A binder for this site on the DUF4468 domain-containing protein from a Marinimicrobia bacterium faced a mixed surface. Acidic side chains and exposed backbone lay beside an arginine and small hydrophobic patches, and covering polar groups is costly unless new partners replace the water they lose.

Target sequence: MRLIFILIFNSTVFLCAQGKWYLGNLKGVDELSIHIEIDSLQDKLWANRIMNYVELSLGQTKIRIDKEIPIPRLAVEIFIIDNNIDEVSSFMINYCLYNYALPDREYIKSVEDTLITKKFRIHKVYEKEILGQSTSASLHLDIEEAIIEHTSNFVEQWFRDNPFKQF

Starting nanobody: QVQLQESGGGLVQPGGSLRLSCAASGTDIELHDMGWYRQAPGKERELVASIYFTGNTVYAESVEGRFTISRDNVKNTLYLQMNSLKPEDTAMYYCRDEWTDSWGQGTQVTVSS

A model of the two together, with the target as the first chain:
């Protein structure tokens, strides 16, 4: 029965109750939108190229990329700290999946009523932080390569969390 | 129907401050990238500040350090705090919801001695 199977996915996560979100934070992620944030107002073409790399890497999965949904959202946040005068720029990439999550029962009992009336909240259910330094000439390439690598790591974890989807 | 209503513009002396508000209805801006744009007479509309749904902010170089974009998701309202205003900040200021591609009607900011 479909509810029993969903409970086994959610309840395999939930039937492993002592560690359900710790063991399968990408379980049941069947669709997402991709969002690229750059801390500069300028570079739509570069953001689009990064989006394409992420889409291609996710193509190994059965995840449907849906531009029209705000959640689940795979966000790639790019921060660049230095300029080209010093020849070296530092960068940080935050690679996150935002999704709805059910609050812990203990958390629900300990918070204000306004929080208790919401069953689902948006959380970072996956997060990797990448720090690096690069020359101005290779900055974009190094950032792109880091994003491709971390998307591959995301895909590997997705397969581990969704073993039935490998068939 | 998405509606964005700006307010808080006016006449101010150089060095003064104004706070613009953009009240949104017909959509929930919490999950949207939002922006403030401005257009001076005879000039193209330019982006002044953005706030991503994550809360990260980006500013035009000409306003960085002087302007602060923020939002209140409970009130569904976007803000622009403008400090140390200069005559070159004189423009019509527009709120935009980047997700829905919706614009407000604008509010005039005039900085003159």
């Amino acid at each position: 029965m479909r509810l029993i199977f969903i409970l086994i996915f959610n309840s395999t996560v939930f039937l492993c109750a002592q560690g359900k979100w710790y063991l399968g934070n990408l379980k049941g992620v069947d669709e997402l939108s991709i969002h690229i944030e750059i801390d500069s107002l300028q570079d739509k073409l570069w953001a689009n190229r990064i989006m394409n790399y992420v889409e291609l890497s996710l193509g190994q999965t059965k995840i449907r990329i849906d531009k029209e949904i705000p959640i689940p959202r795979l966000a790639v946040e790019i921060f660049i700290i230095d300029n080209n005068i010093d020849e070296v720029s530092s960068f940080m990439i935050n690679y996150c999946l935002y999704n709805y999550a059910l609050p812990d029962r203990e958390y629900i009992k300990s918070v204000e009523d306004t929080l208790i009336t919401k069953k689902f909240r948006i959380h970072k259910v996956y997060e990797k932080e990448i720090l690096g330094q690069s020359t101005s000439a290779s900055l974009h390439l190094d950032i792109e390569e880091a994003i491709i690598e971390h998307t591959s790591n995301f895909v590997e974890q997705w397969f581990r969390d969704n073993p039935f989807k490998q068939f | 129907q998405v509606q964005l209503q700006e307010s808080g513009g006016g006449l101010v002396q150089p060095g003064g401050s104004l706070r613009l508000s953009c009240a949104a209805s017909g959509t929930d801006i919490e999950l949207h990238d939002m922006g403030w744009y401005r257009q001076a007479p005879g000039k193209e509309r330019e982006l002044v500040a953005s706030i991503y749904f994550t809360g990260n902010t980006v500013y035009a170089e000409s306003v960085e350090g002087r302007f602060t974009i923020s939002r209140d998701n409970v009130k569904n309202t976007l803000y622009l705090q403008m400090n140390s205003l200069k005559p070159e900040d004189t423009a019509m200021y527009y709120c935009r919801d980047e997700w829905t591609d919706s614009w407000g009607q604008g509010t005039q900011v005039t900085v003159s001695s």

All structures and outcomes here were predicted by a model, and none was measured. Numbering runs sequentially along each chain and follows no antibody scheme. Each mutant was made from the best design so far and compared with it. Residues belong to the binder unless marked as the target's.

## Positions 54 and 58

Mutating T to V at position 54 and V to N at position 58, both in CDR2, was computed to be strongly unfavorable. T54 had hydrogen-bonded to target E37, while V58 rested against target D39, S40 and L41. The mutant could not be placed reliably, but losing a hydroxyl and making a nonpolar contact polar were both plausible costs.

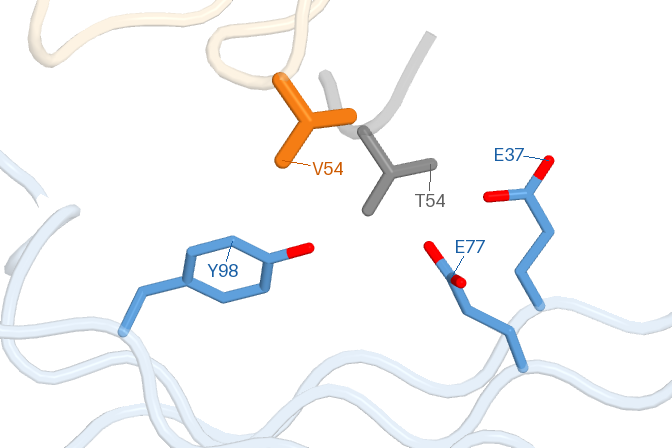
T to V at position 54 near target E37 and E77, with the old side chain gray, the new one orange and target residues blue. The close-ups each come from a single predicted structure, whose polar contacts are dashed; the text counts only contacts that most of the models share.

## Positions 56 and 99

N to S at position 56 with W to F at position 99 was expected to reduce affinity sharply. N56 had hydrogen-bonded to target E37 and E77, and W99 in CDR3 had covered target I69, P70 and R73. The smaller replacements may have fallen short, though no dependable pose emerged.

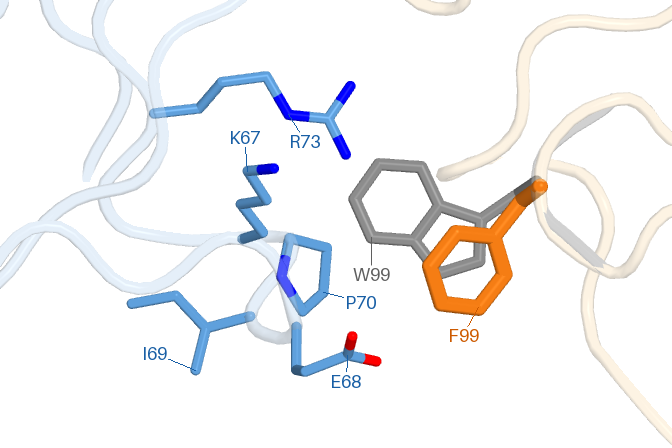
W to F at position 99, overlaid on the earlier pose, near target I69, P70 and R73.

## Positions 31 and 50

Combining L to Y at position 31 with S to D at position 50 was computed to be very unfavorable. L31 in CDR1 had nestled against target P70, I71 and I122, and S50 had grazed target L41. The binding mode became uncertain, perhaps through crowding or a charge beside leucine.

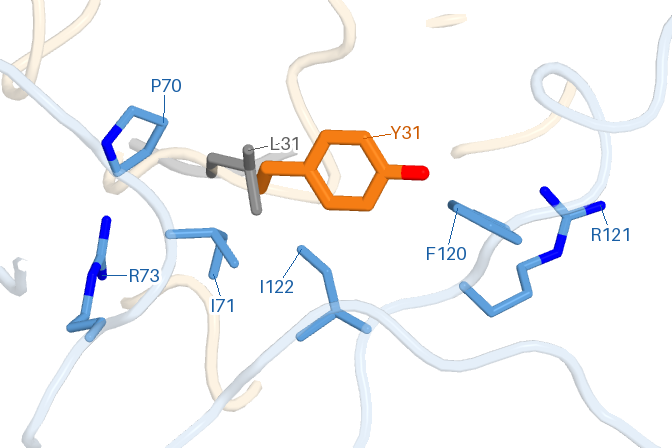
L to Y at position 31 near target P70, I71 and I122.

## Positions 53 and 98

Reduced affinity was expected from F to W at position 53 with E to D at position 98. F53 had lain against target H35, R73, A75 and Y98, whereas E98 had no lasting contact. The larger ring may have fitted poorly, but no reliable pose confirmed this.

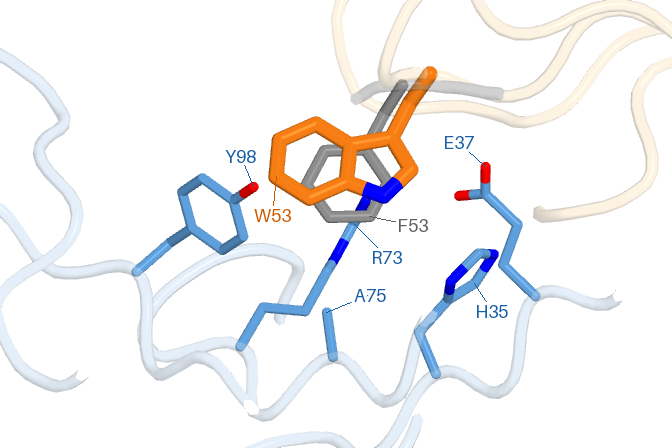
F to W at position 53 near target H35, R73 and Y98.

## Positions 56 and 59

N to R at position 56 with Y to Q at position 59 was expected to enhance affinity, and both were kept. R56 replaced asparagine's hydrogen bonds with salt bridges to target E37 and D39 and hydrogen bonds to the backbone of target E37 and I78. Position 59 only brushed target L41 either way. A long cation suiting this acidic patch was the likely explanation, although neither mutation was tested alone.

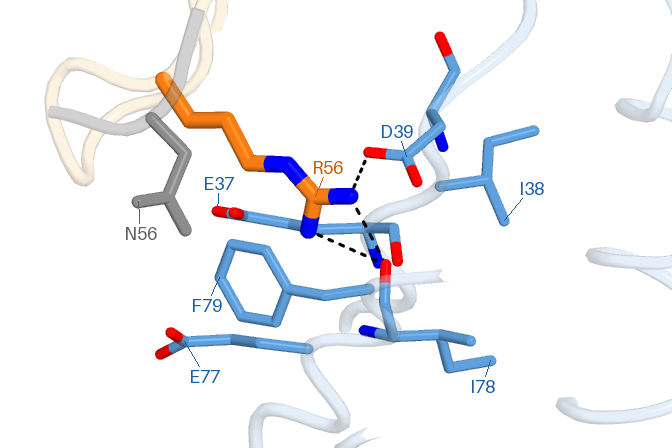
N to R at position 56 near target E37, D39 and I78.

## Positions 31 and 99

L to V at position 31 with W to V at position 99 was computed to be roughly neutral, and neither was kept. V31 still met target P70 and I122, while V99 exchanged tryptophan's contacts for target E68. New contacts elsewhere, including a salt bridge from D33 to target R73, may have compensated.

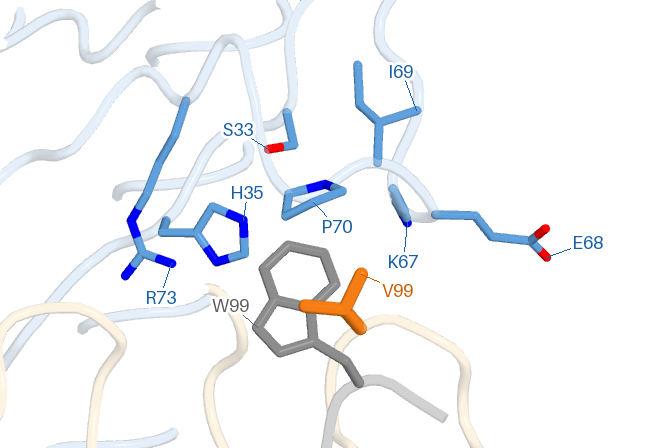
W to V at position 99 near target E68, I69 and P70.

## Positions 58 and 99

The mutant with V to L at position 58 and W to Q at position 99 was computed to be favorable and became the best design so far. L58 touched target I38, D39 and L41. Where tryptophan had only packed, Q99 hydrogen-bonded to target H35 and the backbone of target K67 and I69. An amide both donates and accepts hydrogen bonds, which probably suited this loop, though leucine may also have helped.

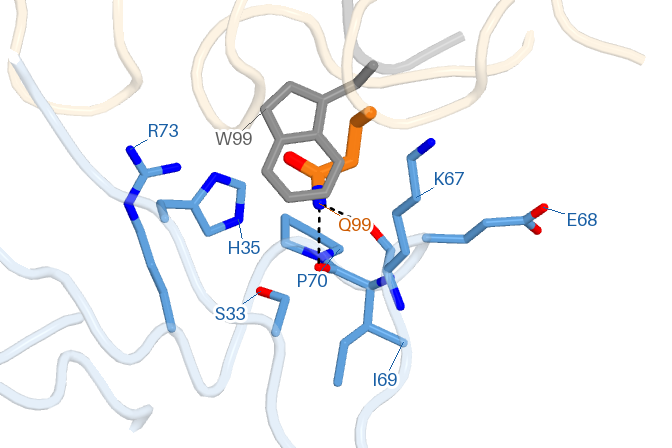
W to Q at position 99 near target H35, K67 and I69.

## Positions 54 and 58 again

T to S at position 54 with L to K at position 58 was expected to reduce affinity. In a shifted pose, S54 kept the hydrogen bond to target E37 but lost its packing. K58 traded leucine's contacts for a hydrogen bond to the backbone of target D39. Polar bonds apparently did not replace close packing.

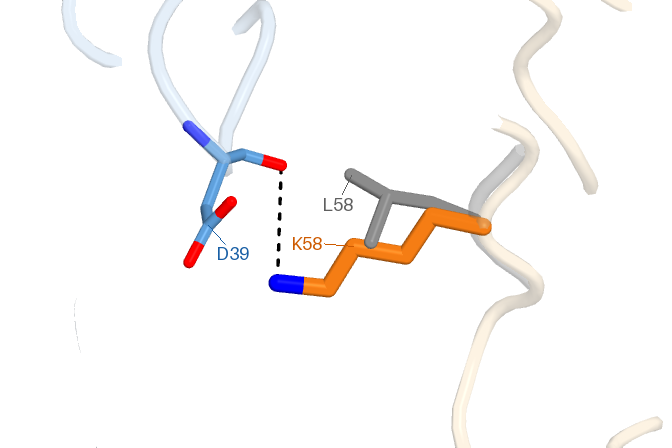
L to K at position 58 near target D39, with the old binder overlaid on the new pose.

## Positions 53 and 56

A large reduction in affinity was expected for F to M at position 53 with R to Q at position 56. No trustworthy pose remained. Methionine lacked the ring that had met target I71, R73 and Y98, and neutral glutamine could not reproduce arginine's salt bridges.

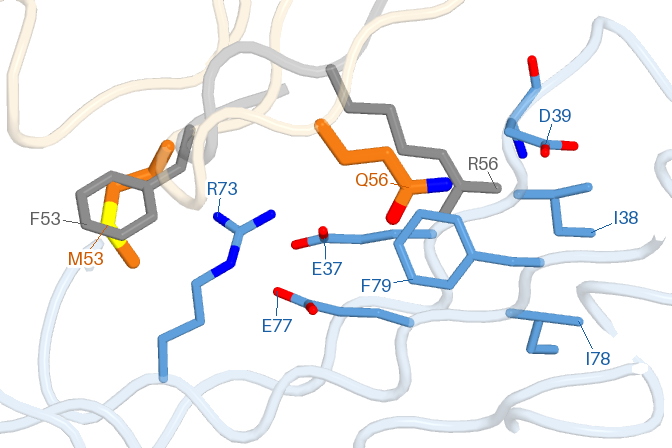
R to Q at position 56 and F to M at position 53 near target E37, D39 and R73.

## Positions 32 and 54

H to F at position 32 with T to V at position 54 was computed to be highly unfavorable. H32 had touched target P70, and the new contacts were unresolved. Both mutants carrying V54 fared badly, suggesting that threonine's shape without its hydroxyl was insufficient beside target E37.

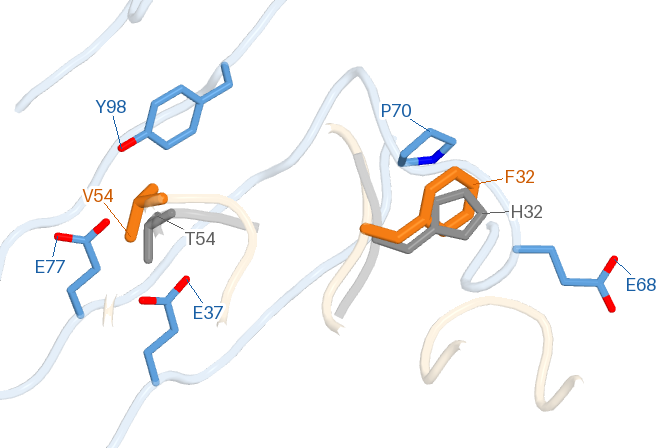
T to V at position 54 and H to F at position 32 near target E37 and P70.

## Positions 54 and 99

Pairing T to H at position 54 with Q to Y at position 99 was expected to reduce affinity greatly. H54 still hydrogen-bonded to target E37. Y99 bonded to the backbone of target E68 in place of glutamine's partners, and R56 lost a backbone bond to target I38. These changes only partly explained so large a drop.

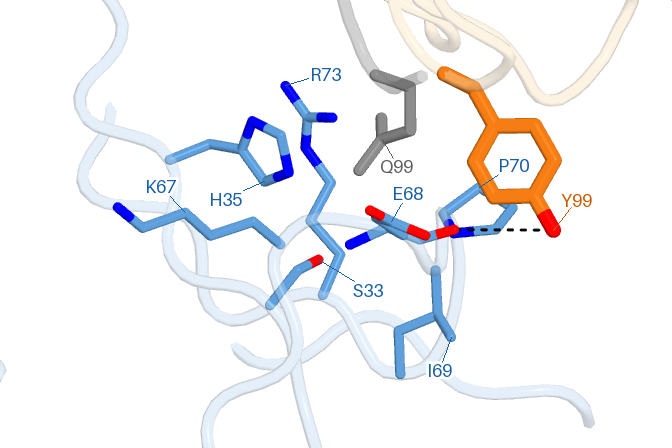
Q to Y at position 99 near target K67, E68 and I69.

## Positions 33 and 56

D to I at position 33 with R to I at position 56 was computed to be severely unfavorable. D33 had hydrogen-bonded to target H35 and paired with target R73, while R56 had paired with the target's acids. The mutant had no convincing pose, plausibly because isoleucine left these charges without partners.

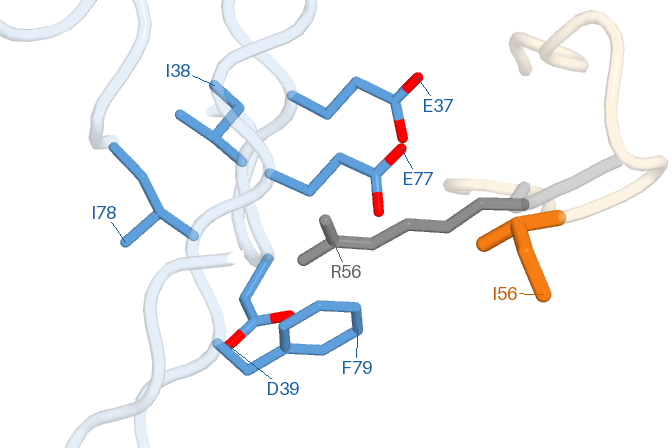
R to I at position 56, overlaid on the earlier pose, near target E37 and D39.

## Positions 31 and 33

Affinity was expected to fall steeply with L to Q at position 31 and D to T at position 33. Although the pose was uncertain, glutamine put a polar group where leucine had met target P70, and threonine removed the charge facing target R73. Either could have contributed.

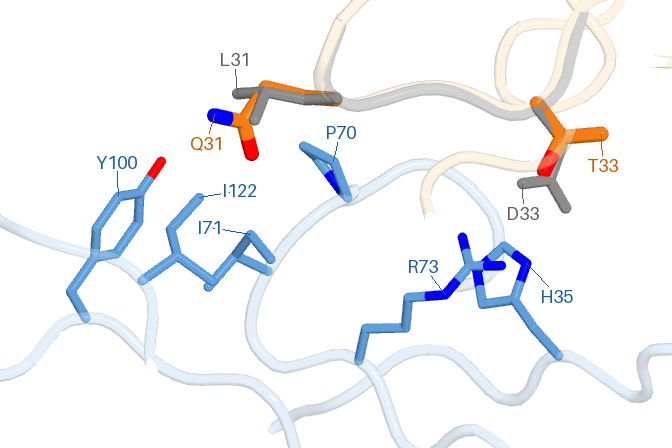
L to Q at position 31 and D to T at position 33, overlaid on the earlier pose, near target H35, P70 and R73.

## Positions 31 and 56

L to I at position 31 with R to K at position 56 left predicted affinity about unchanged, so L31 and R56 stayed. I31 still touched target P70. K56 retained the salt bridge to target D39 and the backbone bond to target I78, suggesting that another long cation could serve.

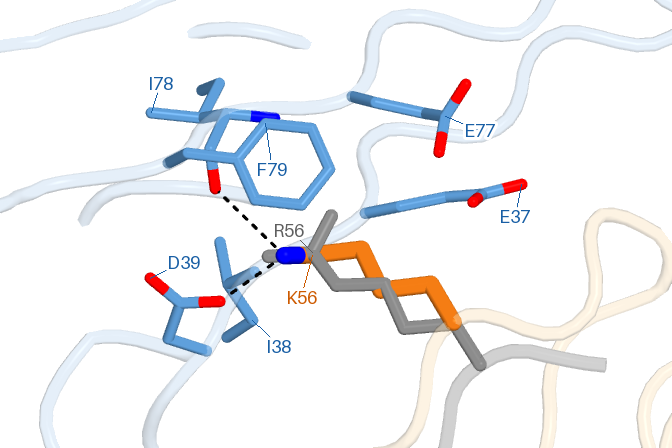
R to K at position 56 near target E37, D39 and I78.

## Positions 58 and 98

L to P at position 58 with E to D at position 98 was expected to enhance affinity, and both were carried forward. P58 kept only the contact with target L41, position 98 still had no steady partner, and Q99 gained packing against target P70. The contacts did not clearly explain the gain, though proline may have stiffened the backbone usefully.

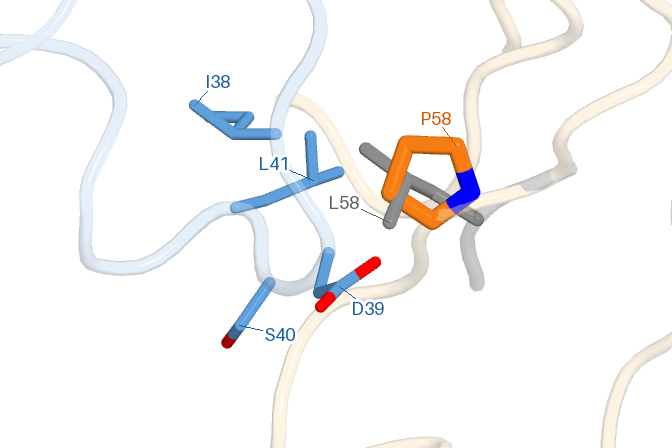
L to P at position 58 near target D39 and L41.

## Positions 56 and 99 again

R to Q at position 56 with Q to Y at position 99 was computed to be strongly unfavorable. Q56 merely touched target F79, with no salt bridges. Y99 hydrogen-bonded to target H35 and R73 but gave up the backbone of target K67 and I69. The new bonds apparently could not offset these losses.

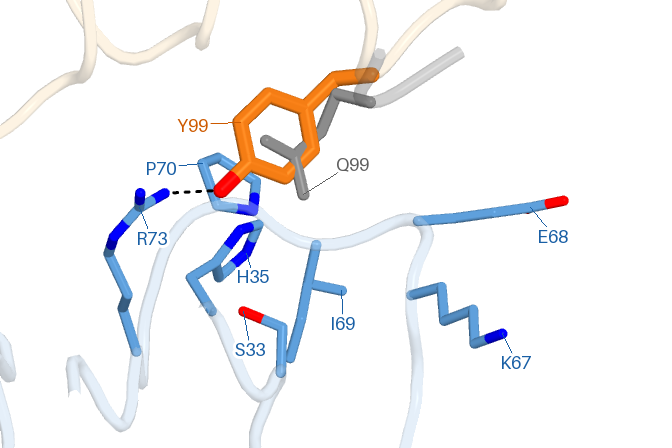
Q to Y at position 99 near target H35, I69 and R73.

## Positions 33 and 54

Much lower affinity was expected from D to A at position 33 with T to G at position 54. In a different pose, A33 rested on target E37, and G54 only skimmed target E77 and Y98. The lost polar bonds to target H35, R73 and E37 had probably helped orient the binder.

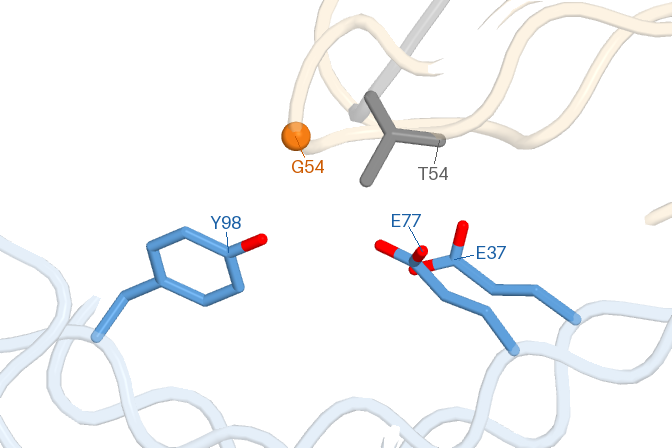
T to G at position 54 near target E37, E77 and Y98.

## The resulting design

The best design overall carried R56, P58, Q59, D98 and Q99. It was computed to be far more favorable than the start, with a confidently predicted interface.

Final sequence: QVQLQESGGGLVQPGGSLRLSCAASGTDIELHDMGWYRQAPGKERELVASIYFTGRTPQAESVEGRFTISRDNVKNTLYLQMNSLKPEDTAMYYCRDDQTDSWGQGTQVTVSS

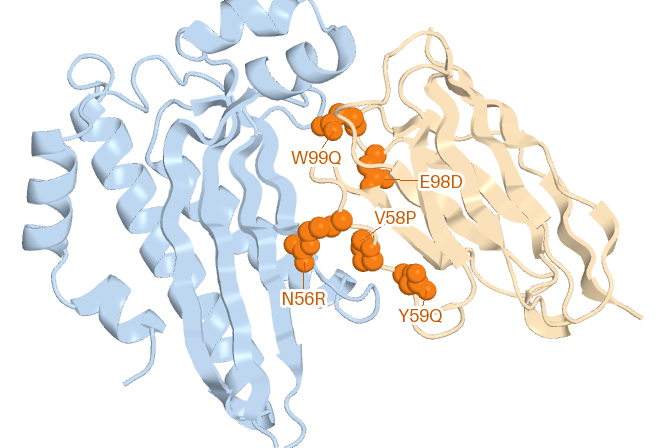
The final complex, with the target pale blue, the binder pale orange and side chains that differ from the start as orange spheres.

The predictions favored a long cation at position 56 facing target E37 and D39, an aspartate at 33 for target H35 and R73, and a threonine at 54 that both bonded to and packed against target E37. At 99 they favored glutamine reaching the backbone of target K67 and I69.

Around this polar core, they favored an aliphatic residue at 31 against target P70, phenylalanine at 53 against target R73 and Y98, and a nonpolar residue at 58 against target L41. Y52 and L47 also made contacts but were never varied. Because mutations came in pairs, each preference remained an inference. The predictions argued against neutralizing 33 or 56, removing the hydroxyl at 54, making 58 polar, enlarging 31 or 53, and placing tyrosine at 99.